The site on the metal-binding protein SmbP, from Pseudomonadota, poses a problem of fit. Its helices present alanines and glycines among methionines and leucines, with polar groups scattered around them. A binder has to cover this uneven, largely nonpolar surface without crowding it or leaving buried polar groups unpaired.

Target sequence: MRAISTTIAAGTLVFFMSTQVWASDAGHTSEAMEHAGKAQAHGEMGHAKDALQHAKDSLAHAKASRDDHAASHQHMDEAIKHLEEAIKHADMGHGPESAKHTEEAMKHMRQSGH

Starting 72-residue minibinder: HSAAELARLRRLQPRLNRINRELNEMERDVLRRMAQVERGSEKFFHLQMNLILTRIMKGVVAAVSIDNKAKQ

Predicted structure:
């Protein structure tokens, strides 16, 4: 009973994740979401270096997913651009500049459909 | 560090805290909207991207906060 329940739960998670991503692209959105969750989780655990590395990997996949979906998304493009700068400045220890670019990214995300 | 730079660093943590609260609200809103939109639609894709970017920002803000506290 326990082994059957564990197998069903694990299979359901993997199936759910695959179904969500398969509908959208060639796996870039799935990779971006996975790394974004890890960036958040490592940040919450106090692992700054790991959080930034996962943020970098997530953004690279997000840009590839965006390119695969050819549609023009002006505010999304601006948000991505500012988030790239925020990551670069965080990597360099430039906290105020990273925060400034994060705020600009949030502004564009609000304009894109919030 | 110059006096001006130290002042900017001292004001940074409250700024990061505000950004984090706004990101939590954004994440909650995006998740709510995704539950109401057809999977595979263009609108669902935009919401997925917004969720990804929001979660990246939460990670970056956390990393910047850790680094800022280490400098204090």
């Amino acid at each position: 009973m326990r082994a059957i329940s564990t197998t069903i739960a694990a299979g359901t998670l993997v199936f759910f994740m695959s179904t969500q991503v398969w509908a959208s692209d060639a796996g870039h959105t799935s990779e971006a979401m996975e790394h974004a969750g890890k960036a958040q989780a490592h940040g919450e655990m106090g692992h700054a270096k790991d959080a930034l590395q996962h943020a970098k990997d997530s953004l690279a996949h997000a840009k590839a997913s965006r390119d695969d979906h050819a549609a023009s998304h002006q505010h999304m493009d601006e948000a991505i651009k500012h988030l790239e700068e925020a990551i670069k400045h965080a990597d360099m220890g430039h906290g105020p500049e990273s925060a400034k670019h994060t705020e600009e990214a949030m502004k564009h995300m609000r304009q894109s459909g919030h | 560090h110059s006096a001006a730079e130290l002042a900017r660093l001292r004001r940074l943590q409250p700024r990061l805290n505000r950004i984090n609260r706004e990101l939590n609200e954004m994440e909650r809103d995006v998740l709510r909207r995704m539950a109401q939109v057809e999977r595979g639609s263009e609108k669902f894709f935009h919401l997925q991207m917004n969720l990804i970017l929001t979660r990246i920002m939460k990670g970056v803000v956390a990393a910047v906060s850790i680094d800022n506290k280490a400098k204090q």

All structures and outcomes here were computed, and none was measured in an assay. Each variant was built on the best design so far, the parent, and replaced it only if predicted to bind better.

## E22N+D29E

For E22N+D29E, the predicted result was parity with the parent. On the binder's first helix, E22 had rested against target M106 and formed a salt bridge with target R110. Asparagine kept the packing but lost the charge pair, which suggested that the bridge was dispensable. Binder position 29 made no lasting contact with either side chain.

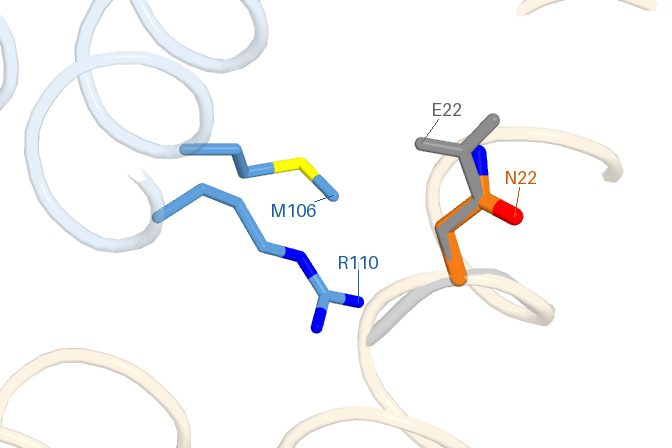
E22N beside target M106 and R110, with the old side chain gray, the new one orange and target residues blue. In every panel, a dashed line is a polar contact in that particular model; the text goes by what most predictions agree on, which may be fewer bonds.

## L16P

The L16P variant was predicted to bind less tightly than the parent. Binder L16 had only grazed target A99, but with proline there, binder R8, L9 and L12 lost contacts with target E97, P96 and G95, respectively. Proline lacks the backbone amide hydrogen that a helix needs, so it probably distorted this stretch.

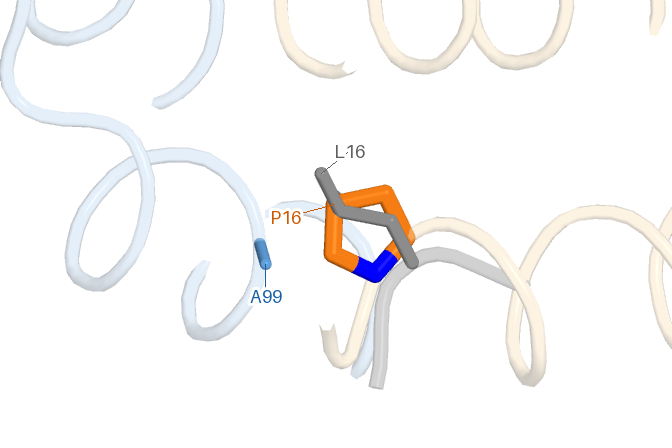
L16P near target A99.

## K58H

The computed outcome of K58H was no real change in binding. From the binder's second helix, histidine lay against target Q40 as lysine had, so this contact apparently did not require a full positive charge.

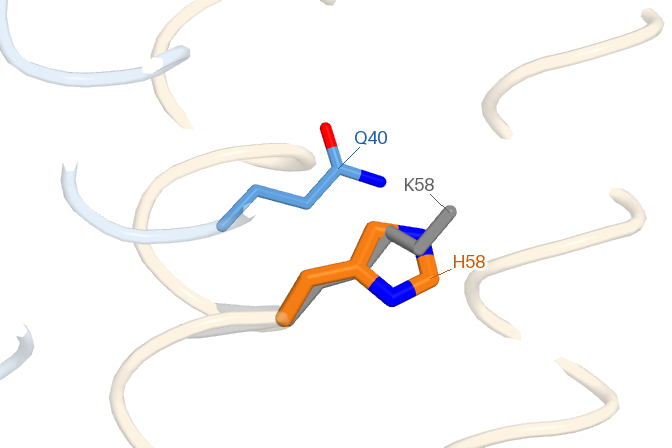
K58H beside target Q40.

## L9W+I56Y

Once L9W+I56Y was made, the binder was expected to grip far more loosely than the parent. Binder L9 had touched target P96, while I56, on the second helix, had nestled among target A36, A55, S58, L59 and L83. Tyrosine may have been too large for that pocket, but the variant could not be placed reliably, and either change could have contributed.

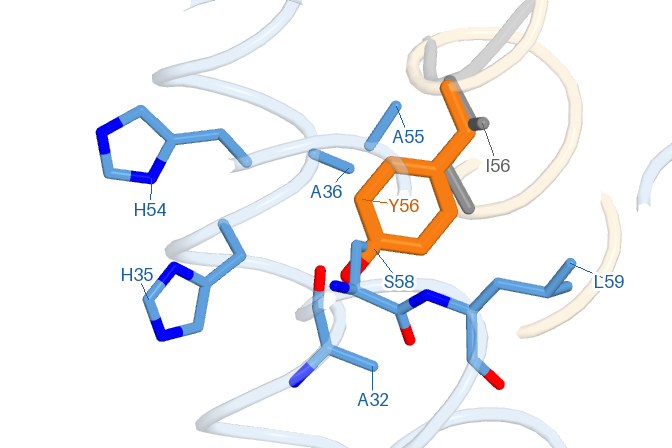
I56Y laid onto the parent's pose, among target residues including A36, A55, S58 and L59.

## R33K

R33K was probably indistinguishable from the parent in predicted binding. The first-helix arginine had merely brushed target G113 and H114, and lysine made no persistent contact, so there seemed little to lose.

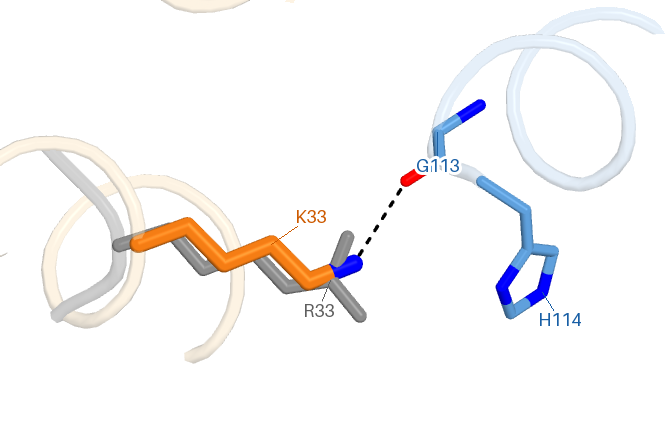
R33K near target G113 and H114.

## R39N+I56Y

In the model, R39N+I56Y appeared to leave the binder far worse at binding. Binder R39, in a loop, had scarcely reached target T19, and again no trustworthy arrangement of the complex emerged. Its presence in both large losses made I56Y the likely cause, plausibly through crowding, although it was never tested alone.

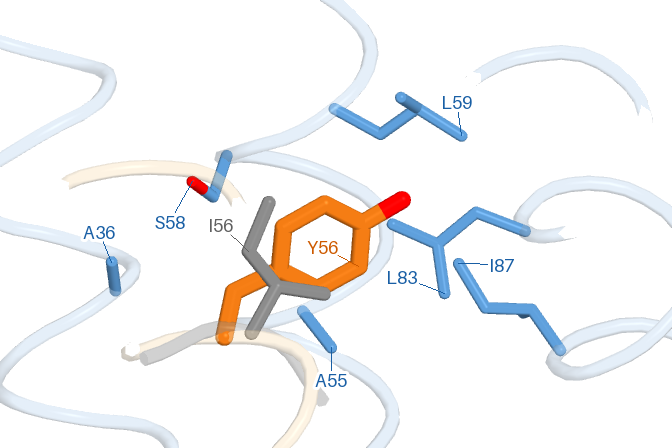
I56Y with target A36, A55, S58, L59, L83 and I87.

## R8Y+I19L

Predicted binding for R8Y+I19L came out level with the parent. Tyrosine kept binder R8's contact with target P96 but not its salt bridge to target E97. Further along the first helix, leucine stayed against target A99 and E103 and exchanged target M106 for T102, apparently an adequate substitute for isoleucine.

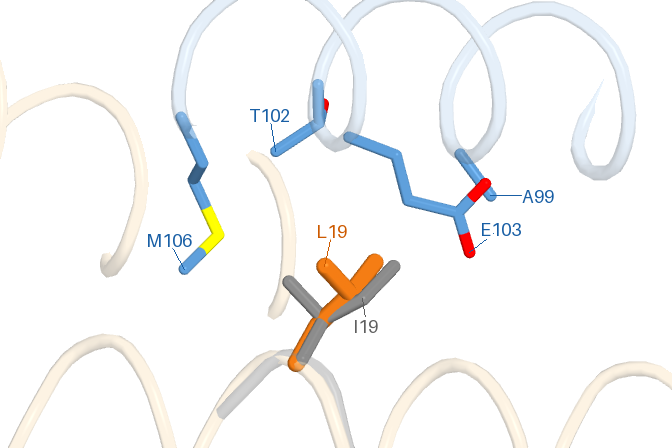
I19L against target A99, T102, E103 and M106.

## R8F

The R8F variant was modelled as binding about as tightly as the parent. Phenylalanine, like tyrosine, lay on target P96 and gave up the salt bridge to target E97. That charge pair probably added little, or the ring made up for it.

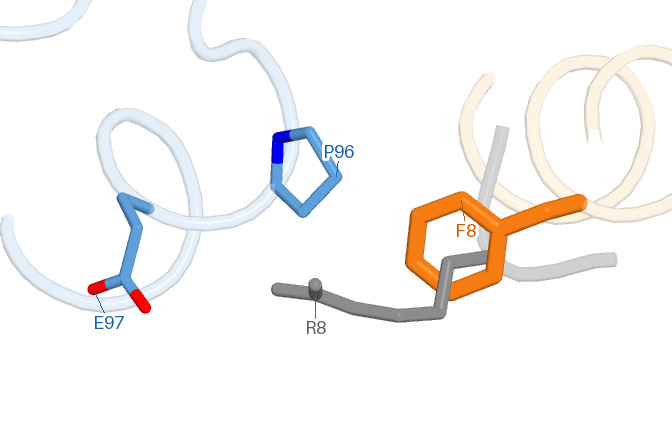
R8F beside target P96 and E97.

## F45Y

The outcome of F45Y was a predicted gain in binding. The ring, on the binder's second helix, still leaned on target H69, and its new hydroxyl allowed hydrogen bonding to the side chain and backbone of target S65. Adding polar partners without sacrificing packing likely explained the gain. This variant replaced the starting design as parent.

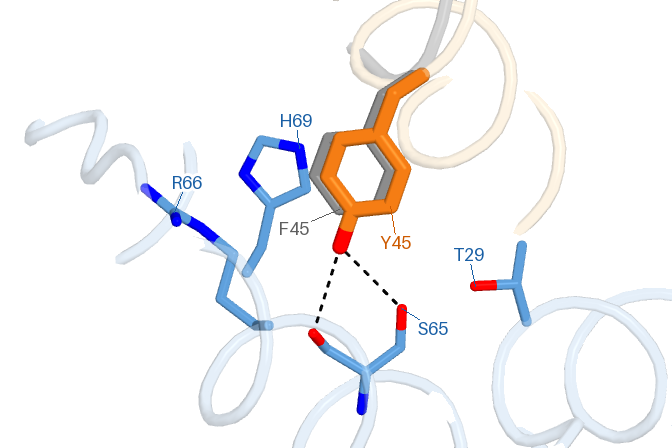
F45Y among target T29, S65, R66 and H69.

## R55H

With R55H in place, the computed grip was looser than the parent's. Histidine still met target A36, as arginine had, but target M33 was now touched by binder Q48 instead of L51. The shorter side chain may have shifted the seating of the second helix, though the contacts gave no firm explanation.

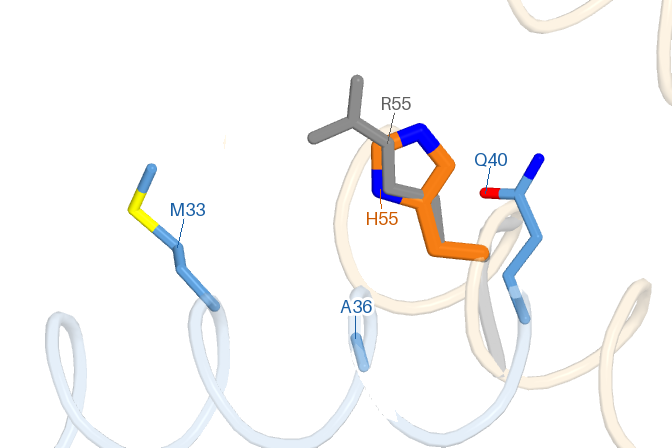
R55H near target M33, A36 and Q40.

## E42D+L51F

E42D+L51F was flagged as probably far looser than the parent in predicted binding. On the parent's second helix, E42 had hydrogen-bonded to target H69, a link that the shorter aspartate lost. Phenylalanine retained binder L51's contact with target M33, while binder N50 came away from target M109. The lost bond, the added bulk or both could have been responsible.

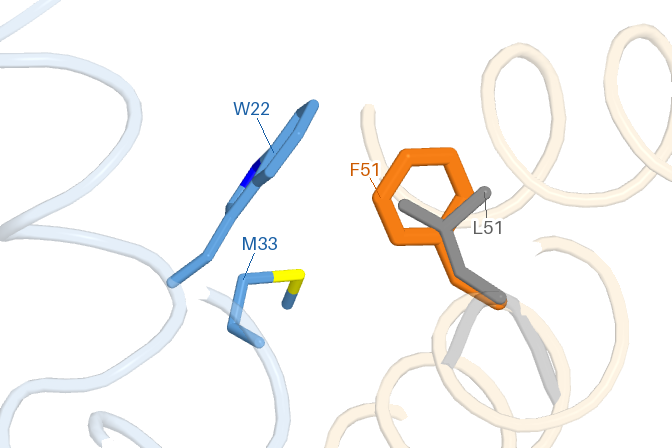
L51F beside target W22 and M33.

## L16W+E42V

As modelled, L16W+E42V left the binder much worse at binding. Tryptophan pressed on target S98 and A99, where leucine had hardly made contact, and valine could not hydrogen-bond to target H69. Contacts shifted elsewhere too, with binder L53 leaving target L83. Replacing binder E42 had again accompanied a large loss, but the tryptophan might equally have levered the binder out of position.

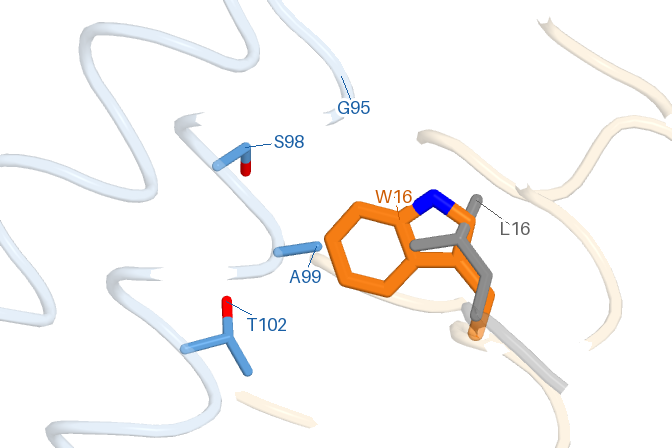
L16W against target G95, S98, A99 and T102.

## M49L+A62S

For M49L+A62S, the prediction was a gain in binding over the parent. Both second-helix positions kept their partners, leucine against target A62 and M76 and serine against target G43. Binder Y45 gained a hydrogen bond to the backbone of target R66, although that had also appeared with the unfavorable R55H. The less flexible leucine may have been cheaper to immobilize than methionine, but neither change was isolated. Both were carried forward in the new parent.

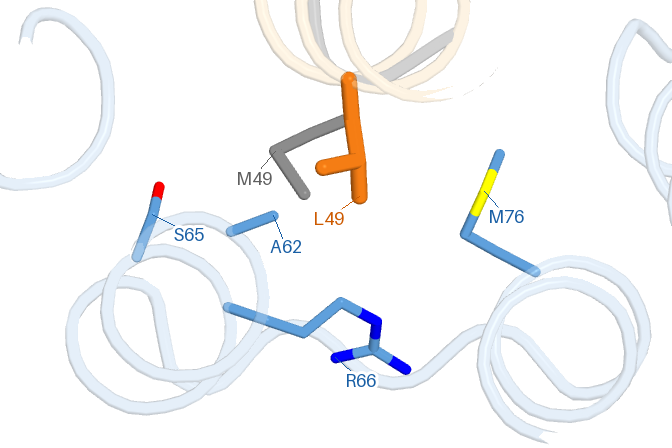
M49L among target A62, S65, R66 and M76.

## Y45H

The Y45H complex was predicted to be less tight than the parent's. Histidine still lay on target H69 and hydrogen-bonded to it and to target S65, but lost tyrosine's bond to the target R66 backbone. Since tyrosine had outperformed both phenylalanine and histidine, the position seemed to favor a large ring with a far-reaching polar tip.

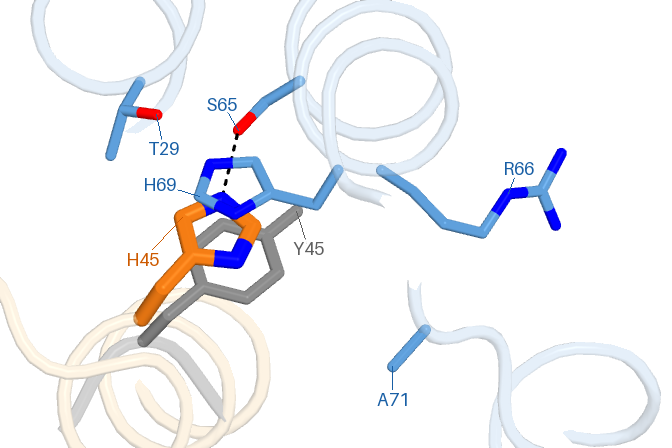
Y45H with target T29, S65, R66, H69 and A71.

## I19M

The computed outcome of I19M was a large loss of binding. Methionine kept isoleucine's partners and added target T102, yet binder R15, M26 and V60 lost their packing against target A99, M109 and L52, respectively. Leucine had been tolerated here, so the longer, unbranched chain may have unsettled both helices.

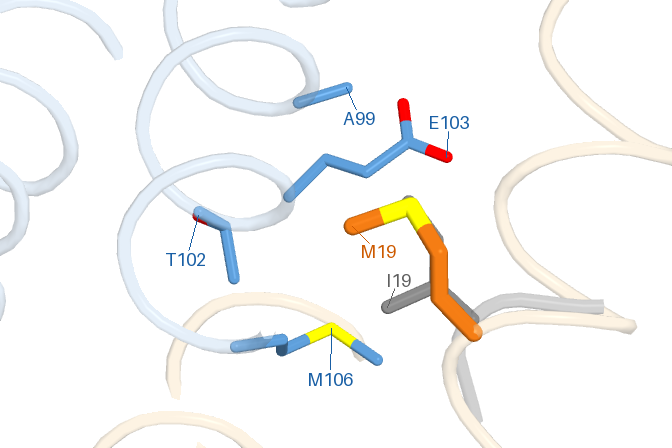
I19M against target A99, T102, E103 and M106.

## I19Q+R55I

After I19Q+R55I, the binder was expected to hold the target more loosely than the parent did. Where isoleucine had simply packed, glutamine hydrogen-bonded to target E103 and the backbone of target A99. Binder I55 kept target A36 and added Q40, but binder Y45 lost its bonds to target S65 and R66. The new contacts apparently did not compensate, and the loss could not be assigned to either change.

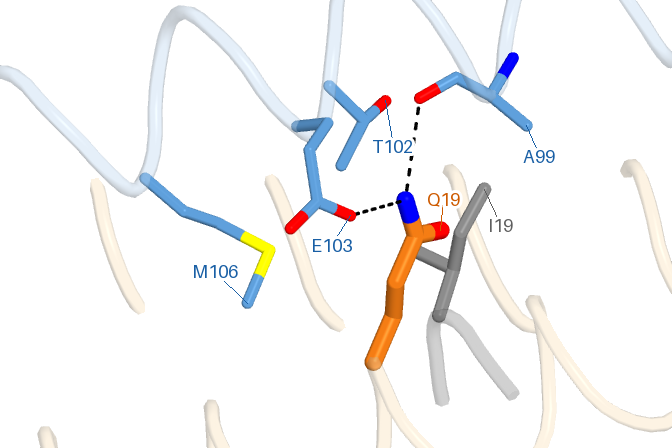
I19Q among target A99, T102, E103 and M106.

## V61N

The prediction marked V61N as probably looser than the parent. The second-helix valine had only skimmed target T102, and asparagine made no steady contact, so the interface explained little. Asparagine is polar and a poor helix former, and may have disturbed the binder's own structure.

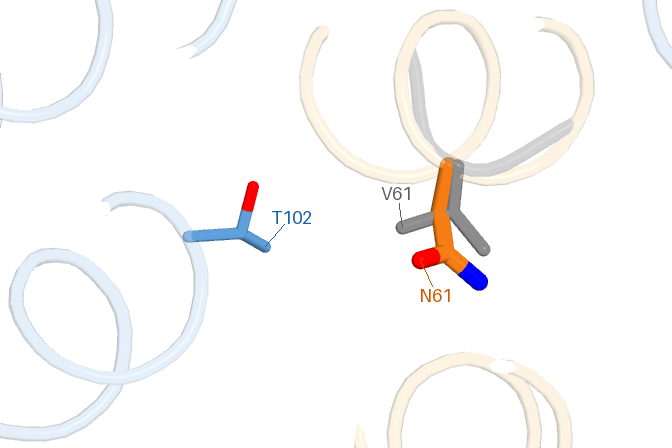
V61N near target T102.

## What the target wants

The best design was F45Y+M49L+A62S, with a confidently modelled interface and far better predicted binding than the start.

Final sequence: HSAAELARLRRLQPRLNRINRELNEMERDVLRRMAQVERGSEKFYHLQLNLILTRIMKGVVSAVSIDNKAKQ

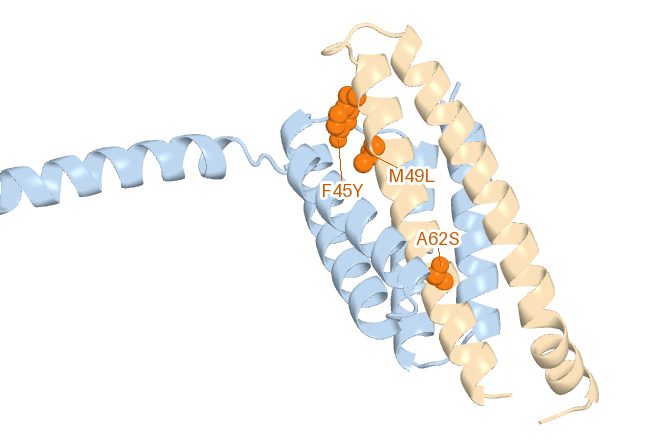
The final complex, with the target pale blue, the binder pale orange and the side chains changed by F45Y+M49L+A62S as orange spheres.

The predictions favored a nonpolar face on the binder's second helix, made of L49, I52, L53, I56, M57 and V60, against target residues including M33, L59, M76, L83 and M109. Small residues at binder positions 62 and 63 lay against target G43 and A48. At binder position 45, tyrosine did best, packing against target H69 while hydrogen-bonding to target S65 and R66. On the first helix, binder I19, L23 and M26 covered target M106, with a branched aliphatic residue preferred at 19.

The salt bridges from binder R8 and E22 appeared expendable, whereas binder R55 and V61 were worth keeping. The predictions argued against proline at binder position 16 and methionine at 19. Less certainly, because the changes came in pairs, they also disfavored tyrosine at 56, aromatic bulk at 16 or 51, and replacing binder E42. Added local contacts were no guarantee of a predicted gain, and the favored changes were modest ones that left the existing packing intact.